# A nanobody against a DUF1311 domain-containing protein

The target is a DUF1311 domain-containing protein from Verrucomicrobiaceae, and the sequence used may be just one domain of it. The site considered here is a helical surface mixing charged, polar and hydrophobic side chains.

Target sequence: MKLPSMLFLLAFAPLTVHAQSNAEMKEEAGSILDKSDQAMNKAYQQLLSILNDEGKKRLRETQRAWLAYRDAQAGFDSHHMAGGTGEGLERLGSLNMLTGERTKRLQEDYKRFKEFQ

The binder is a 122-residue nanobody with three variable loops, CDR1, CDR2 and CDR3.

Starting design: QVQLVESGGGLVQPGGSLRLSCAASGFYVFSATMGWYRQAPGKQRELVARFTILEEPYYADSVKGRFTISGDNAKNTVYLQMNSLKPEDTAVYYCNAEKRRYYSGGGYDDYWGQGTQVTVSS

Here is the predicted structure of the unmutated complex.
Amino acid sequence: MKLPSMLFLLAFAPLTVHAQSNAEMKEEAGSILDKSDQAMNKAYQQLLSILNDEGKKRLRETQRAWLAYRDAQAGFDSHHMAGGTGEGLERLGSLNMLTGERTKRLQEDYKRFKEFQ
Amino acid sequence: QVQLVESGGGLVQPGGSLRLSCAASGFYVFSATMGWYRQAPGKQRELVARFTILEEPYYADSVKGRFTISGDNAKNTVYLQMNSLKPEDTAVYYCNAEKRRYYSGGGYDDYWGQGTQVTVSS
């Protein structure tokens, strides 16, 4: 009575554990990157706000170029994992690290240019 | 979970003004490309305005000088200020977000609000 029903349930348990663990890791890494992006965008807006029109144009150009660089570099950092399940996580880790470095640079530039005011 | 909630539509006379709002949750509007689209009865949906912090806003020729898109980081909201409204501005207005996909495959994920009706008539 009860034993036949329990045997059917055992067939699905291993697949659920693997999918949830991998999906949870990617979701967490994506959330961390979203927060890093927000911090960078805040630093970018703060720097943008103290620049004249020419400075704003120059900063927008550098940020667009840097975003293209970030994507290419993250692709390079993860290329040995291409087609594998770890590529996404490696790429997200690289994007997060590069984004943190850019945030620091933007904050340093803000301090420098704020002093010229 | 991404959500876009539009508000501010309604009935207005020609020459009047409305401000549409798009409140976002589940992502940061400054980390996305935000847009307003509109669709009039029997017509195709068209892009009206586009906002990103990386560039000056884009406007369709038919609305330049009358409409202004802007973002409020503190409220995580994008606005469309619509001035000098004309009967041809009558449409359902949709908020859109394009959020970049960061891992292998690239591309963008699109999110849409439910739309808000704007009717310009005497």

Residues are numbered sequentially along each chain, not by an antibody scheme. All structures and binding effects described here were computed, and none was measured. A script chose the swaps, and each trial was made on and compared with the working design, the best one up to that point. The starting design had no reliably modelled placement on the target.

## The binder's three loops

In trial 1, Ile53Tyr in CDR2 was predicted to be detrimental to binding. It replaced a branched aliphatic side chain with a larger aromatic one. Neither version settled convincingly on the target, so no contact could account for the loss.

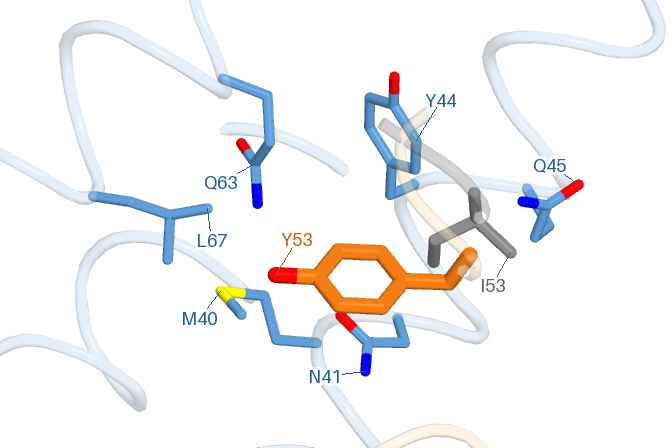
Ile53Tyr with target Asn41, Tyr44, Gln45 and neighbours, showing the old side chain in gray, the new one in orange and target residues in blue. Only one of the repeated predictions is pictured each time, with dashes for its possible hydrogen bonds; the discussion ignores those that don't recur across predictions.

In trial 2, Tyr28Ile + Glu55Gly made the predicted interaction weaker than the working design's. CDR1 lost an aromatic ring, while CDR2 traded a negative charge for flexibility. The placement stayed uncertain, and the two effects could not be separated.

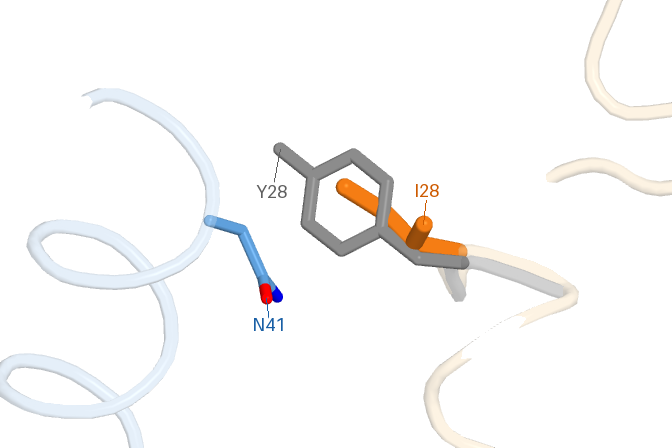
Tyr28Ile with target Asn41, the old binder laid onto the new pose.

In trial 3, Ile53Pro weakened predicted binding. Proline restricts the backbone and removes its amide hydrogen, which may have suited CDR2 poorly, but there were no dependable contacts to check this against.

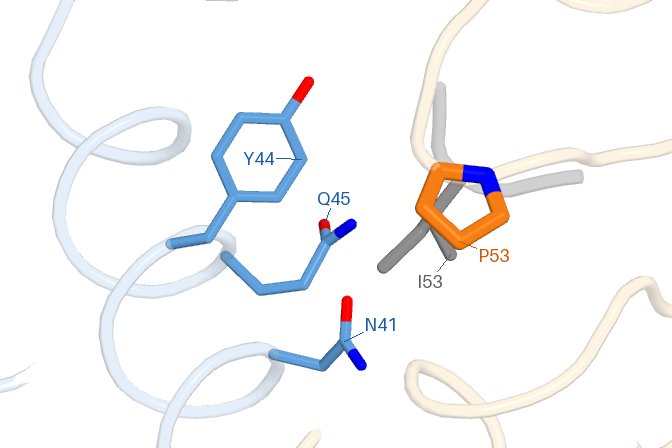
Ile53Pro with target Asn41, Tyr44 and Gln45.

In trial 4, binding after Tyr102Gly was predicted to be weaker. This stripped CDR3 of a ring that could bury surface and a hydroxyl that could form hydrogen bonds. With both placements uncertain, it was unclear whether either mattered.

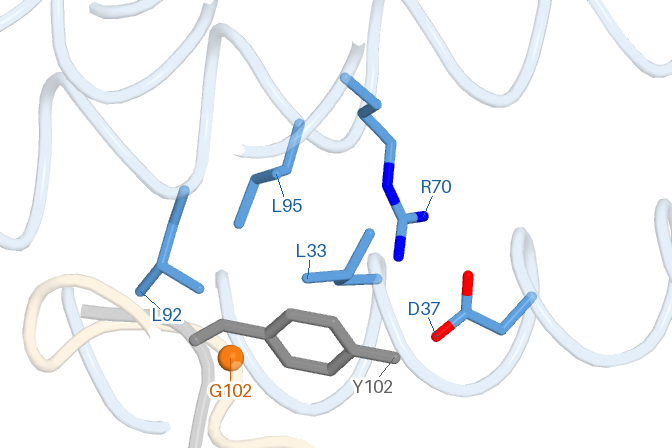
Tyr102Gly with target Leu33, Asp37, Arg70, Leu92 and Leu95.

In trial 5, Leu54Ala left the binder expected to hold the target less tightly. Trimming this CDR2 side chain removed hydrophobic surface, a plausible cost, although no trustworthy interface was available to confirm it.

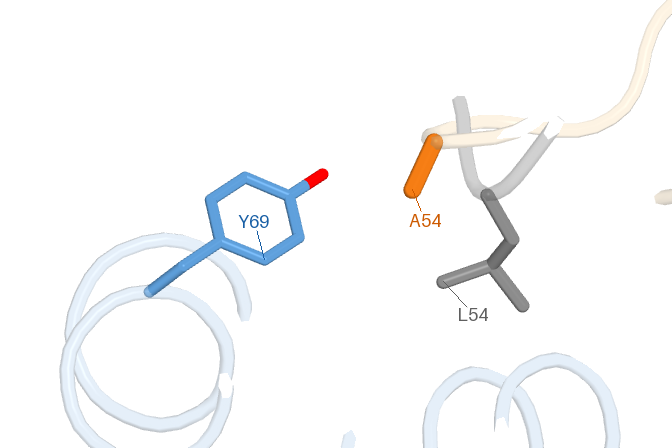
Leu54Ala with target Tyr69, the old binder laid onto the new pose.

In trial 6, Glu98Ile + Ser104Pro was predicted to harm binding. The pair removed a charge at the base of CDR3 and stiffened the loop farther along. The binder remained poorly placed, and neither swap could be singled out. The starting sequence was still the working design.

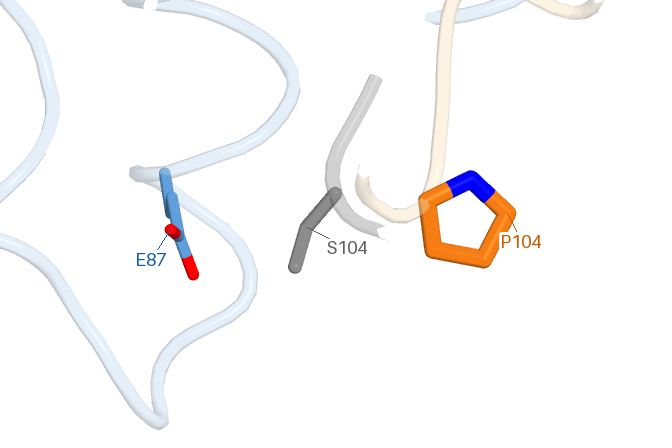
Ser104Pro with target Glu87.

In trial 7, Ser104Arg made the predicted interaction stronger and was carried forward. The binder now took up a credible position, yet the long, positively charged CDR3 side chain had no consistent partner on the target. Its own contacts therefore did not explain the gain, which may have come through the shape or charge of the loop.

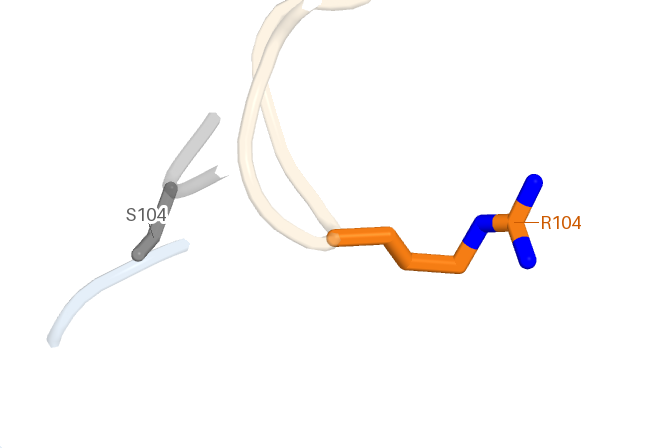
Ser104Arg, the old binder laid onto the new pose, with no target residue close enough to be drawn.

## Around target Tyr44 and Arg91

In trial 8, Ile53Phe greatly weakened predicted binding. In the working design, Ile53 of CDR2 lay against target Tyr44 and hydrogen-bonded to it through its own backbone. With phenylalanine, the binder's placement became unreliable. Both residues are hydrophobic, so shape was the likelier problem: a broad ring may not have let the backbone approach Tyr44.

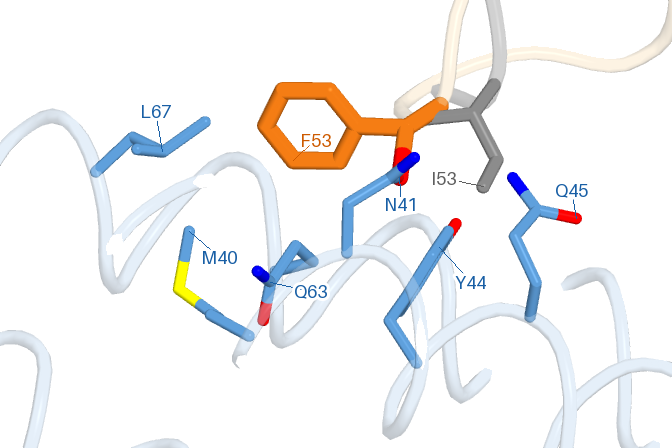
Ile53Phe with target Asn41, Tyr44, Gln45 and neighbours.

In trial 9, binding after Tyr103Glu was predicted to be stronger, and the swap was kept. The CDR3 tyrosine had only brushed target Leu92, and the glutamate only brushed target Arg91. The clearer change was next door, where binder Tyr102 gave up a hydrogen bond to target Arg70, formed hydrogen bonds to Asp34 and Asp37, and settled against Leu92. The swap may have worked by letting its neighbour sit better, perhaps helped by attraction to Arg91.

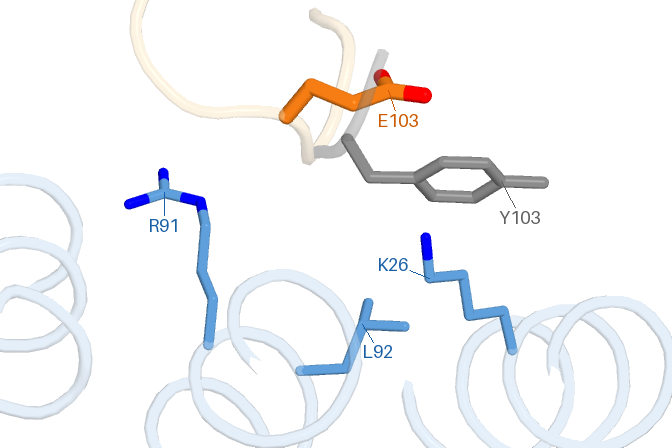
Tyr103Glu with target Lys26, Arg91 and Leu92.

In trial 10, Ile53His left the binder expected to bind far less tightly. Ile53 had been resting against target Asn41 and Tyr44, with its backbone bond to Tyr44 intact, and histidine left no dependable pose. Tyrosine, proline, phenylalanine and histidine had now all fared worse here, suggesting a preference for isoleucine's branched shape over a ring.

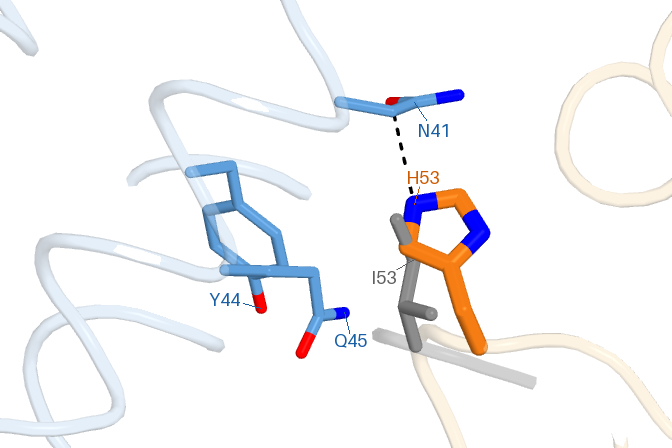
Ile53His with target Asn41, Tyr44 and Gln45.

## CDR1 along the Asp34 to Asn41 helix

In trial 11, Tyr28Lys + Arg104Thr was predicted to be highly detrimental. Tyr28 had covered target Asp34 and Gln38, and Arg104 in CDR3 had by now come to lie against target Arg91. The variant could not be placed with confidence. Losing the flat ring or the long arginine could each have been costly, and the trial did not distinguish them.

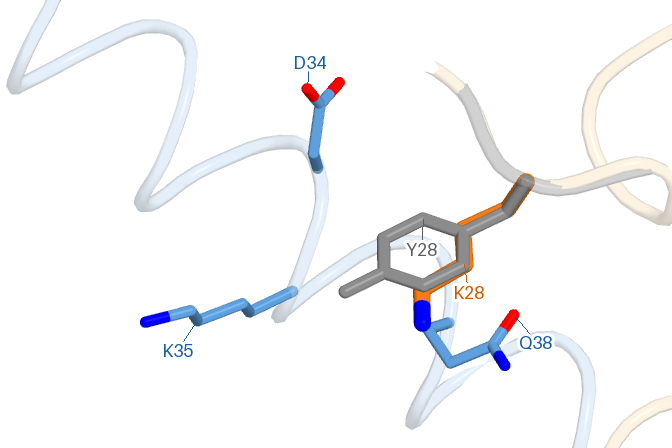
Tyr28Lys with target Asp34, Lys35 and Gln38, the variant laid onto the earlier design's pose.

In trial 12, Ser31His made the predicted interaction much weaker than the working design's. The small CDR1 serine had hydrogen-bonded to target Asn41, whereas the histidine variant had no settled position. Histidine can form hydrogen bonds too, but its rigid ring was probably too bulky so close to the helix.

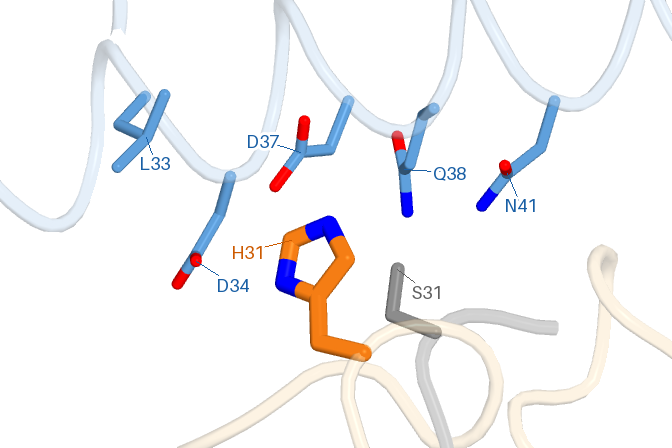
Ser31His with target Asp34, Asp37, Gln38, Asn41 and Leu33.

## CDR2 and CDR3 beside the target's arginines

In trial 13, Leu54Tyr weakened predicted binding. Leu54 of CDR2 had nestled against target Gln63, Arg64 and Leu67, with a backbone hydrogen bond to Arg64. Tyrosine kept that bond and the contacts with Gln63 and Leu67. It lost the packing against Arg64 but reached Tyr44 and hydrogen-bonded to Asn41.

Elsewhere, binder Glu55 moved against target Arg64, and Glu103 against Leu92. However, binder Tyr102 lost its bond to Asp34 and its contact with Leu92, and Arg104 came away from Arg91. The larger ring seems to have gained local contacts at the expense of the CDR3 fit.

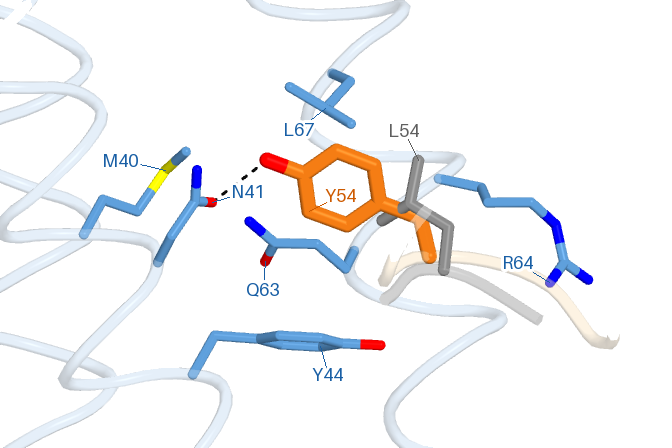
Leu54Tyr with target Asn41, Tyr44, Gln63, Arg64, Leu67 and Met40.

In trial 14, binding after Glu103Gln was predicted to be weaker. Both CDR3 side chains just grazed target Arg91, so the contacts did not explain the difference. Glutamine is about the same size but neutral, which pointed to a benefit from negative charge near that arginine.

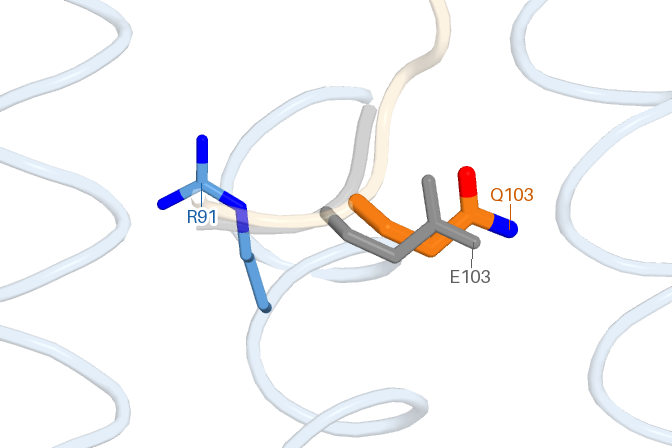
Glu103Gln with target Arg91.

In trial 15, Glu55Asp left the binder expected to bind much less tightly. Glu55 of CDR2 had only slight contact with target Arg60 and Arg64, yet shortening it by one carbon left the whole placement uncertain. Such light contacts hardly explained so large a drop. Aspartate may have held the charge too far from the arginines or altered the loop's conformation.

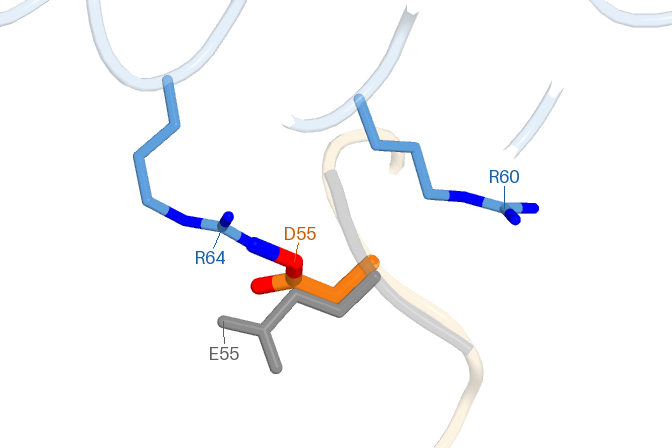
Glu55Asp with target Arg60 and Arg64.

## CDR1 and CDR3 around target Asp34

In trial 16, Phe30Ile was predicted to benefit binding and entered the working design. Phe30 of CDR1 had lain against target Asn41 and Gln45, with a backbone hydrogen bond to Asn41. Isoleucine lacked that bond in this model and sat against Gln38, Asn41 and Lys42.

Binder Tyr28 also reached target Lys35, and Tyr102 gained a hydrogen bond to the backbone of Asp34. Asn73, in the binder's framework, switched its hydrogen bond from target Gln38 to Gln45. The smaller side chain apparently allowed a better seating along the helix.

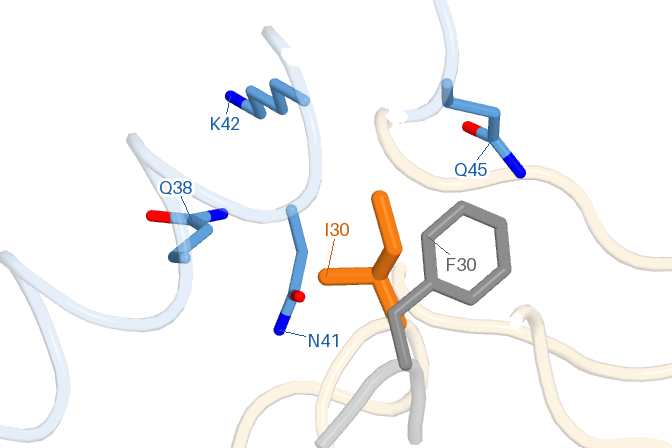
Phe30Ile with target Gln38, Asn41, Lys42 and Gln45.

In trial 17, Arg104Asp made the predicted interaction far weaker. Arg104 of CDR3 had lain against target Arg91, an arrangement possible despite like charges because arginines have long stems and flat ends that can stack. Aspartate found no lasting partner, and binder Tyr102 lost both its hydrogen bonding and its packing with target Asp34. Charge pairing alone would have favored aspartate, so arginine's reach or its influence on the loop probably mattered more.

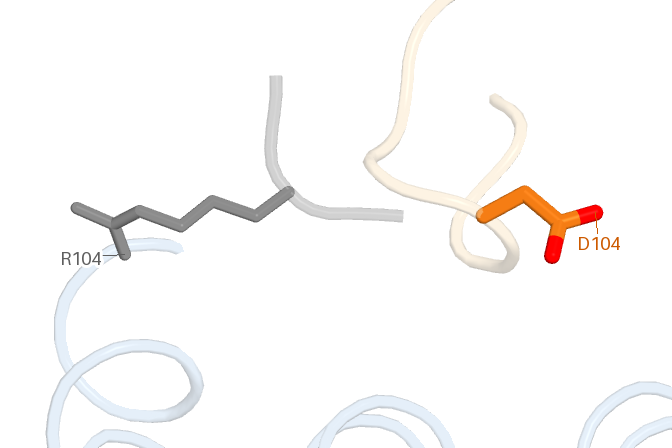
Arg104Asp, the old binder laid onto the new pose, with no target residue close enough to be drawn.

In trial 18, Tyr28Phe + Ser31Asn strengthened predicted binding, and both CDR1 swaps were kept. Phe28 covered target Asp34, Lys35 and Gln38 just as tyrosine had, so those contacts did not need the hydroxyl. Asn31 retained serine's hydrogen bond to Asn41, added bonds to the backbone of Asp34 and Gln38, and rested against Asp37. Binder Tyr102 lost its own bond to the Asp34 backbone.

Asparagine's compact amide can both donate and accept hydrogen bonds, and it may have fitted where histidine's ring did not. Because the swaps came together, neither could be given the credit alone.

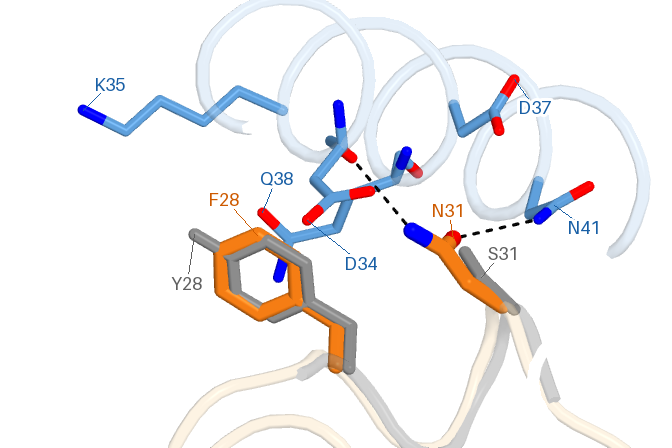
Tyr28Phe + Ser31Asn with target Asp34, Lys35, Asp37, Gln38 and Asn41.

## The whole interface

The best design overall carried Tyr28Phe + Phe30Ile + Ser31Asn + Tyr103Glu + Ser104Arg. It was predicted to bind far better than the start, with a confidently modelled interface.

Final design: QVQLVESGGGLVQPGGSLRLSCAASGFFVINATMGWYRQAPGKQRELVARFTILEEPYYADSVKGRFTISGDNAKNTVYLQMNSLKPEDTAVYYCNAEKRRYERGGGYDDYWGQGTQVTVSS

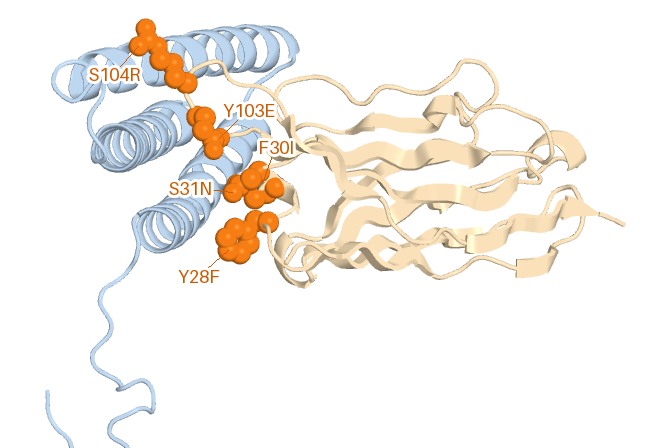
The whole final complex, with the target in pale blue, the binder in pale orange and side chains that differ from the start as orange spheres.

Along the target helix from Asp34 to Lys42, the predictions favor an aromatic ring at binder position 28, isoleucine at 30 and a compact hydrogen-bonding side chain such as asparagine at 31. In CDR2 they favor aliphatic residues, with Ile53 against target Asn41, Tyr44 and Gln45, and Leu54 against Gln63 and Leu67. The backbones of these two binder residues hydrogen-bonded to Tyr44 and Arg64, respectively.

In CDR3 they favor tyrosine at 102, which lay among target Gly30, Leu33, Leu92 and Leu95, hydrogen-bonded to Asp34 and Asp37, and reached Arg91 through its backbone. Beside it they favor glutamate at 103 and arginine at 104. The final model also had salt bridges from binder Glu56 to target Arg60 and from binder Lys99 to target Asp34, along with the Asn73 bond to Gln45, although none of those binder positions was varied.

The predictions argue against rings at binder position 53, histidine at 31, alanine or tyrosine at 54, glycine at 102 and aspartate at 55 or 104. Overall, they favor side chains that fit closely against the helices while leaving Tyr102 seated at target Asp34.